The target is the TLP18.3, Psb32 and MOLO-1 founding protein of phosphatase from Actinoplanes, or possibly one domain of it.

Target sequence: MTVGDVTPLEQPVDSPFSTRQLLRLDEALRVADRVTGLNFSIYLGPLEDPSRESAEKLHAQTRDPRRAVLIAVSPEQRKLEIITGSDARKRISDRDAKLAGLSMAASFGGGDLAGGLMIGIDQLASHAGRA

Starting minibinder sequence: QEELSFDEVYKIAEKVVEELQKEENIEEIVKNPEKYIEYKEQLEQLIKLFLYLWAKAAKGGEGIILNRETLRLFHTLVEILEKIEEEYEEKKKQ

Structure prediction before any mutation:
Amino acid sequence: MTVGDVTPLEQPVDSPFSTRQLLRLDEALRVADRVTGLNFSIYLGPLEDPSRESAEKLHAQTRDPRRAVLIAVSPEQRKLEIITGSDARKRISDRDAKLAGLSMAASFGGGDLAGGLMIGIDQLASHAGRA
Amino acid sequence: QEELSFDEVYKIAEKVVEELQKEENIEEIVKNPEKYIEYKEQLEQLIKLFLYLWAKAAKGGEGIILNRETLRLFHTLVEILEKIEEEYEEKKKQ
């Protein structure tokens, strides 16, 4: 089996993530899930207004919403929402999520999308504690 | 010009990973420099497509979830590429 069906890209990719940053993000999500027993994930893309409701709809579509922690970010629109499911909210308060969001937003504003996401995951997992 | 969707790229990546997780397939590829180059280039293109799709999402294009399954698949692609490169270089030493 080959990837011969894949159309070559016409231009170099101007990605907000390097390959190395994506591997570090994979590890961060895996460690957070393992330590906390929750499901951390990131939505990258546009969020329709009101962005909180849009992020809640995305969160509801996750595999296990009760344990899911969704970081929904739209760099283009400068929007960030952190949605916790019913079980996750018992371990990560709304205040904890807000503080993590402020830390992430500061990094995003400095142009560091990957770094901000890793900081946010680490802070949210720290607040959740061990399963 | 038609672009592959995220789901299509994901499915192609799954097939590639399934094929190349078998050691005998990797051994067959690294024996033949032409096959090695072909598979190496195809893996590199697939990795670049993931990066491109995520760049599009960040710029207001179709939204994509970066969940454990997707990032693990991406990570596995990178590991396979590294393994093929390592085994090819070891074979050249012999």

All structures and binding effects described here are predicted by computation, and none is measured.

What does N67→D do in the loop after the binder's strand?

Result: The design ranks about the same, and the starting sequence remains the baseline. Asparagine and aspartate both only graze target L29 and S41, so the added charge seems to find little to attract or repel it.

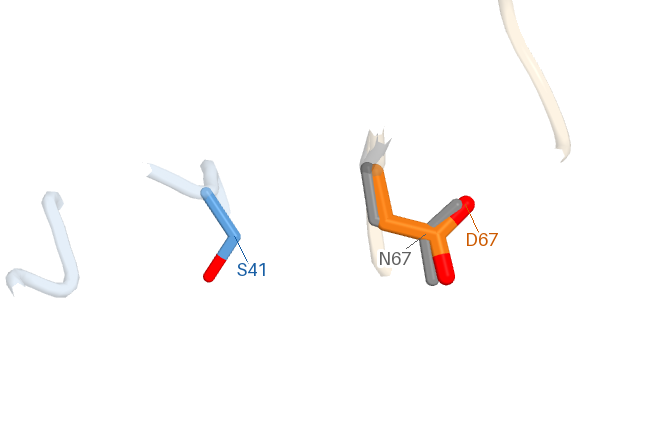
N67→D beside target S41, with the old side chain in gray, the new one in orange and target residues in blue. The close-ups each come from a single predicted structure, whose polar contacts are dashed; a bond that most other predictions lack is treated as absent in the text.

How does I12→Q fare in the binder's first helix?

Result: The swap is predicted to be tolerated, with no gain, and is not kept. Isoleucine brushes target V3, while glutamine has no lasting contact. That faint hydrophobic touch apparently contributes little.

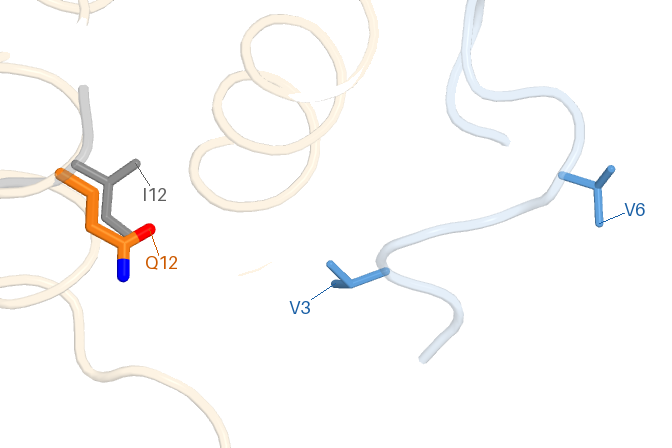
I12→Q with target V3 and V6.

What happens with L51→R in the binder's third helix?

Result: Predicted affinity is higher, and this design becomes the baseline. Leucine only skims target S15, F17, T19 and L22. Arginine hydrogen-bonds to the backbone of F17 and packs against S18 and L22. Its length probably suits this spot, where a target loop meets a helix: the carbon chain can rest on nonpolar surface while the tip donates a hydrogen bond, which leucine's side chain cannot do.

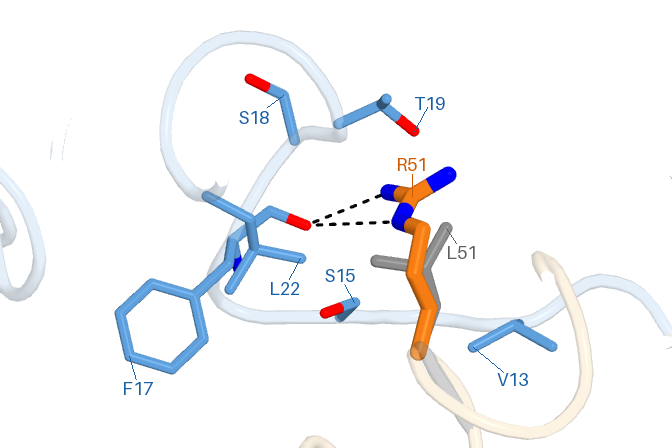
L51→R with target V13, S15, F17, S18, T19 and L22.

What comes of G61→E in the loop leading to the binder's strand?

Result: The design ranks worse, so G61 stays. Glycine lies lightly against target P46, and glutamate makes no persistent contact. So small a loss hardly explains the outcome. The loop may need a backbone shape that glycine adopts more easily than other residues.

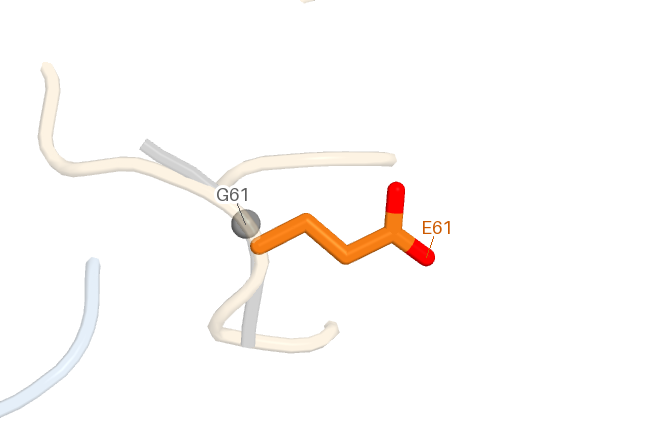
G61→E, with no target residue near enough to be drawn.

How does the binder respond to G63→A + R72→A, in that same loop and the fourth helix?

Result: The pair is predicted to be damaging and is dropped. G63 sits loosely along target Y43 through P46, whereas alanine packs against Y43. At binder position 72, alanine keeps the backbone hydrogen bond to target D26 but gives up arginine's salt bridge to it. Elsewhere, binder L66 loses target L44 and binder R51 picks up target T19. Either the lost charge pair or a disturbed loop could be responsible, and this round cannot separate them.

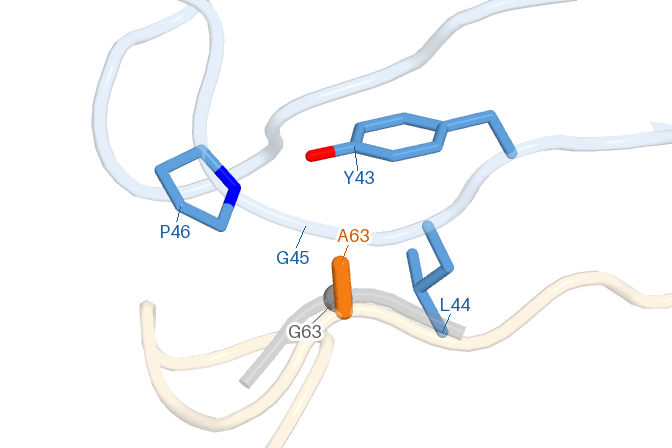
G63→A with target Y43, L44, G45 and P46.

What is the effect of G63→P alone?

Result: Predicted affinity is lower, and the baseline keeps its glycine. Proline packs against target Y43 and P46, the backbone of binder G60 gains a hydrogen bond to target E76, and binder R51 reaches target T19. Yet binder L66 again loses target L44, as in the alanine design. A side chain at position 63 may shift the neighboring strand, at a cost the new contacts do not repay.

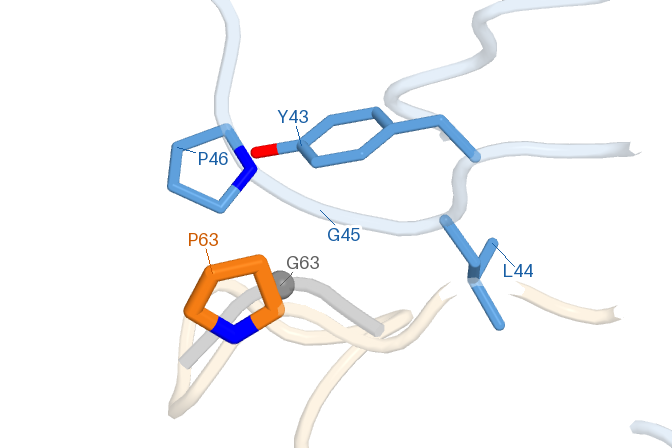
G63→P with target Y43, L44, G45 and P46.

What about I64→V, within the binder's strand?

Result: The ranking is essentially unchanged, and the swap is not adopted. Both residues make a backbone-to-backbone hydrogen bond with target L44, and both are beta-branched, a shape that suits strands. Binder L49 loses target L9 and binder V78 loses target T19, without evident cost.

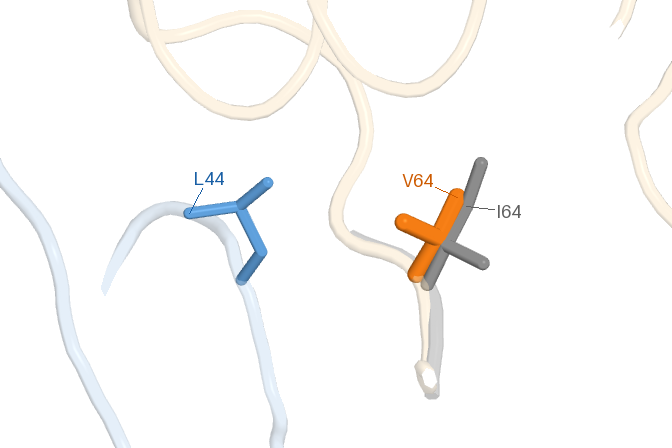
I64→V beside target L44.

How does E23→D play out in the binder's second helix?

Result: Predicted affinity holds level, and the baseline stands. Neither residue has a stable contact with the target, and the swap shortens the side chain while preserving its charge.

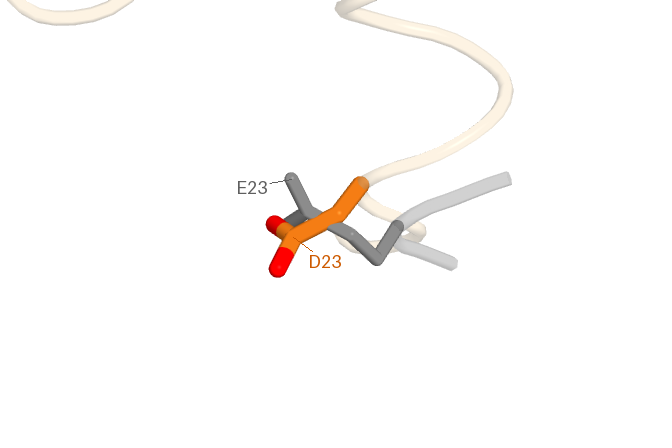
E23→D, with no target residue within drawing range.

What does L20→F do in the binder's first helix?

Result: This swap is predicted to be tolerated but brings no benefit, so L20 stays. The aromatic ring, like the leucine it replaces, finds no steady partner on the target.

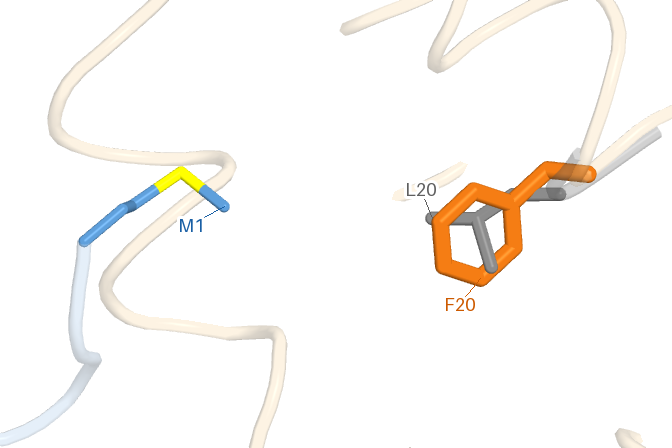
L20→F with target M1.

What happens when R72→V is made in the binder's fourth helix?

Result: The variant ranks worse and is set aside. Arginine forms a salt bridge and a backbone hydrogen bond with target D26, while valine merely brushes D26 and R30. Binder L71 also loses its packing against target L22. Both this design and the earlier one with alanine here lack the salt bridge, which suggests that a positive charge facing D26 matters. Valine's poor fit to helices may add to the cost.

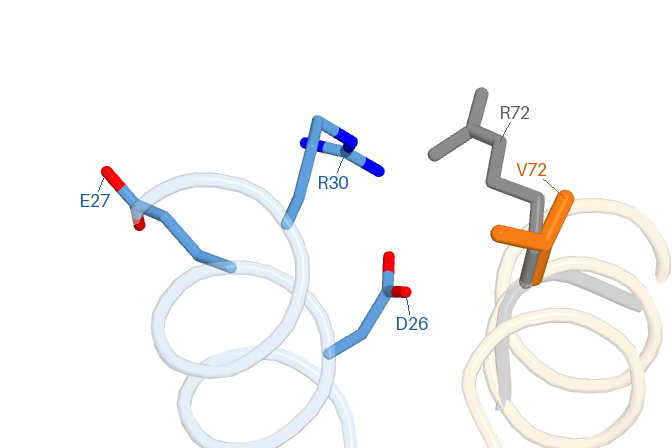
R72→V with target D26, E27 and R30.

What follows from A57→T + A58→W in the binder's third helix?

Result: Together they are predicted to be damaging, and both alanines stay. Threonine loses the packing of A57 against target L44. Tryptophan retains the contacts of A58 with target P16 and L44 and extends to P75 and L113. Binder A55 gains target V13, and binder R68 gains a hydrogen bond to the backbone of target F40.

However, the backbone hydrogen bonds from binder I64 to target L44 and from binder L66 to target I42 disappear, as does the packing of binder R51 on target L22. The added bulk probably pries the paired strands apart, though neither swap is tested alone.

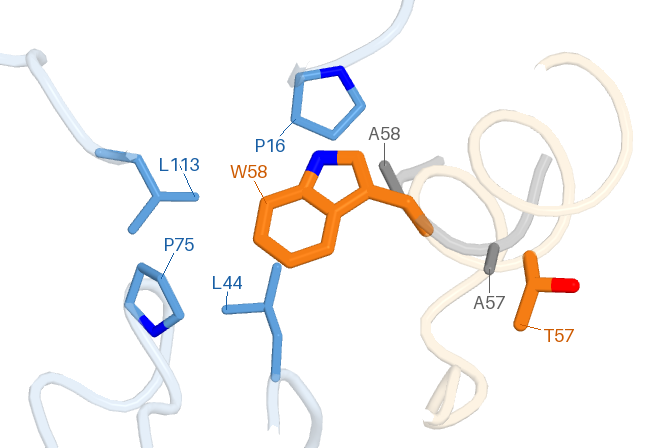
A58→W + A57→T with target P16, L44, P75 and L113, the old binder laid onto the new pose.

How does Q42→R fare in the binder's third helix?

Result: It ranks level with the baseline and is not carried forward. Arginine packs against target V3, as glutamine does, and adds a hydrogen bond to its backbone. Meanwhile, binder R68 loses a salt bridge to target D33. The two may offset each other, or both may count for little.

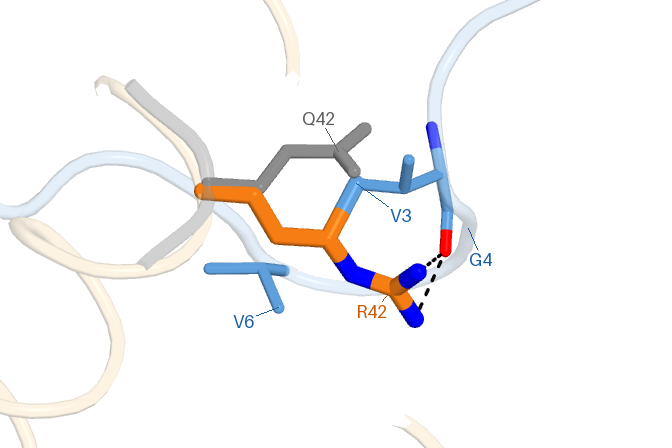
Q42→R with target V3, G4 and V6.

What is the outcome of E19→I + Y39→T, in the binder's first and third helices?

Result: Predicted affinity is far lower, and the pair is discarded. Neither position holds a steady target contact before or after, so direct contacts do not explain the drop. Binder R51 does lose its packing against target S18 and L22. One or both swaps may alter how the binder's helices sit together, with consequences that spread to the interface.

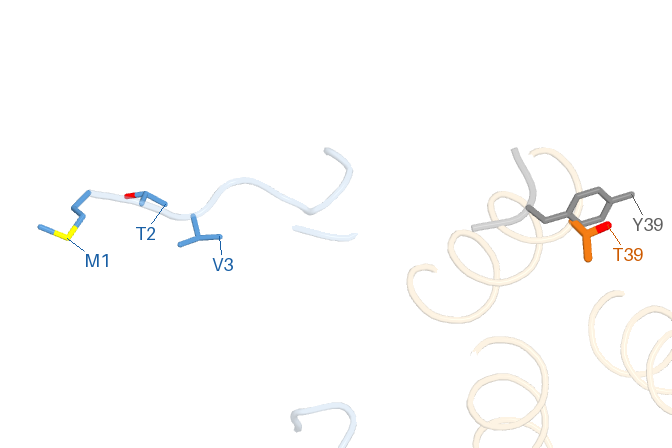
Y39→T with target M1, T2 and V3.

How do L49→N + L66→Y, in the binder's third helix and strand, affect the design?

Result: The design ranks worse, and neither swap is kept. Asparagine retains the contact of L49 with target L9 but trades packing on V6 for a hydrogen bond to the backbone of T7. Tyrosine preserves the backbone bond of L66 to target I42 and its packing on I42 and L44, and also reaches F17. Binder L53 gains target L9, but binder R51 and L71 both lose target L22. The ring may crowd this hydrophobic patch, or asparagine may suit the nonpolar surface at V6 poorly; the round cannot tell which.

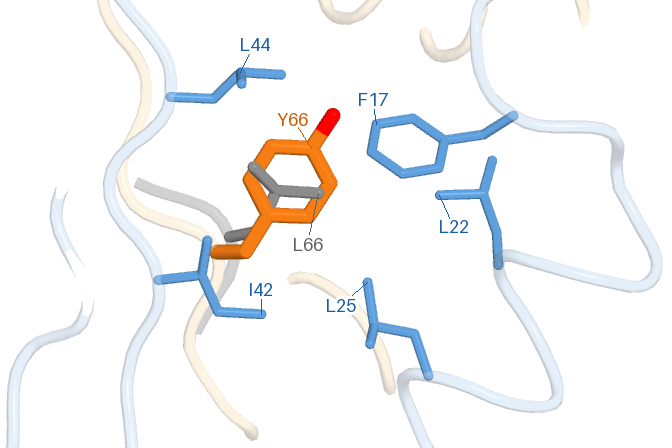
L66→Y with target F17, L22, L25, I42 and L44.

What do L66→I + H75→R do, in the binder's strand and fourth helix?

Result: The combination is predicted to be advantageous and becomes the baseline. Isoleucine keeps the backbone bond to target I42 and the packing on L44, although it no longer packs on I42. Arginine rests against target L23, as histidine does, and replaces a hydrogen bond and packing at D26 with a salt bridge, despite lying near the like charge of target R30. Binder L71 gains packing on target L29. Stronger charge pairing and isoleucine's preference for strands are both plausible reasons, but neither swap can take the credit alone.

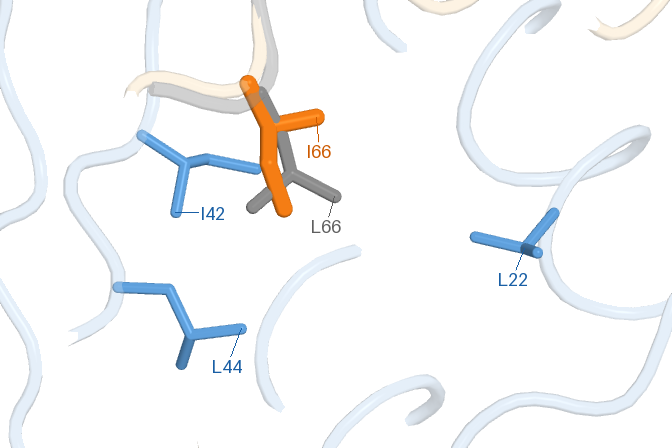
L66→I with target L22, I42 and L44.

What comes of R68→A + K92→A, both in the binder's fourth helix?

Result: Predicted affinity barely moves, so the baseline is retained. R68 packs against target R30, and alanine keeps that contact while adding L29, which binder L71 loses. Binder position 92 has no lasting target contact with either residue. The long, charged side chain at 68 appears dispensable here.

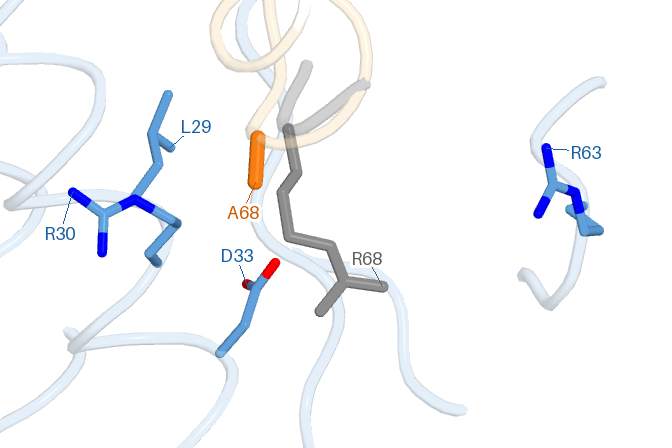
R68→A with target L29, R30, D33 and R63.

How does E2→P fare near the binder's N-terminus?

Result: The design ranks much like the baseline, and E2 stays. Neither residue engages the target steadily, and a loop at the end of a chain can often accommodate proline's rigid backbone.

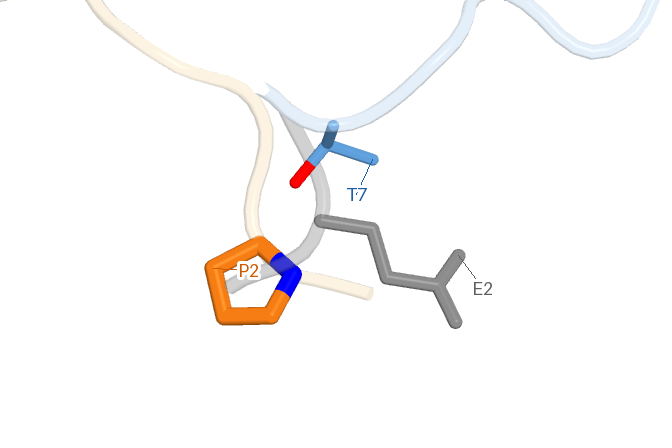
E2→P with target T7.

What happens when I64→V + R68→A are combined in the binder?

Result: The pair is predicted to be tolerated, without improvement, and is not adopted. Valine maintains the backbone bond to target L44, and alanine still packs against target R30. Binder L71 again loses target L29 at no evident cost, in line with the earlier round containing R68→A.

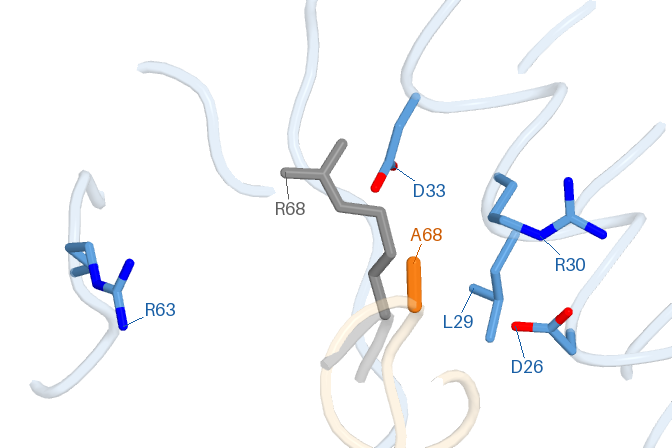
R68→A with target D26, L29, R30, D33 and R63.

The best design overall carries L51→R + L66→I + H75→R. It ranks better than the starting binder, and its interface is predicted with confidence.

Final sequence: QEELSFDEVYKIAEKVVEELQKEENIEEIVKNPEKYIEYKEQLEQLIKLFRYLWAKAAKGGEGIIINRETLRLFRTLVEILEKIEEEYEEKKKQ

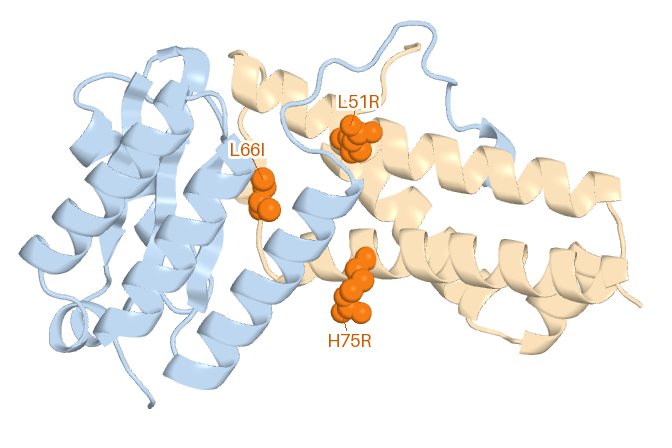
The whole final complex, with the target in pale blue, the binder in pale orange and the side chains that differ from the start as orange spheres.

What does this target want from a binder?

The predictions favor a short strand that pairs, backbone to backbone, with target I42 and L44. Isoleucine or valine serves at binder position 64, I65 lies against target Y43, and the best design has isoleucine at 66. Around this strand they favor small residues: alanines at binder positions 57 and 58, and glycines at 61 and 63.

Hydrophobic side chains cover the neighboring surface. Binder W54, L71, F74 and V78 together meet target F17 and the helix face formed by T19, L22, L23, L25 and L29, while binder L46, L49 and Y52 meet target V6 and L9.

Among polar contacts, the predictions favor arginine at binder position 51, reaching the backbone of target F17, and positive charge facing target D26. Binder R72 supplies that charge, joined in the best design by R75. Salt bridges from binder K59 to target D14 and from binder E69 to target R63 are also modelled, though no round tests them.

The predictions weigh against bulk that disrupts the strand pairing, replacing the two loop glycines, and removing the charge at 72. They also counsel caution with the paired changes at binder positions 49 and 66, and especially at 19 and 39, where the largest predicted loss comes from residues with no steady target contact.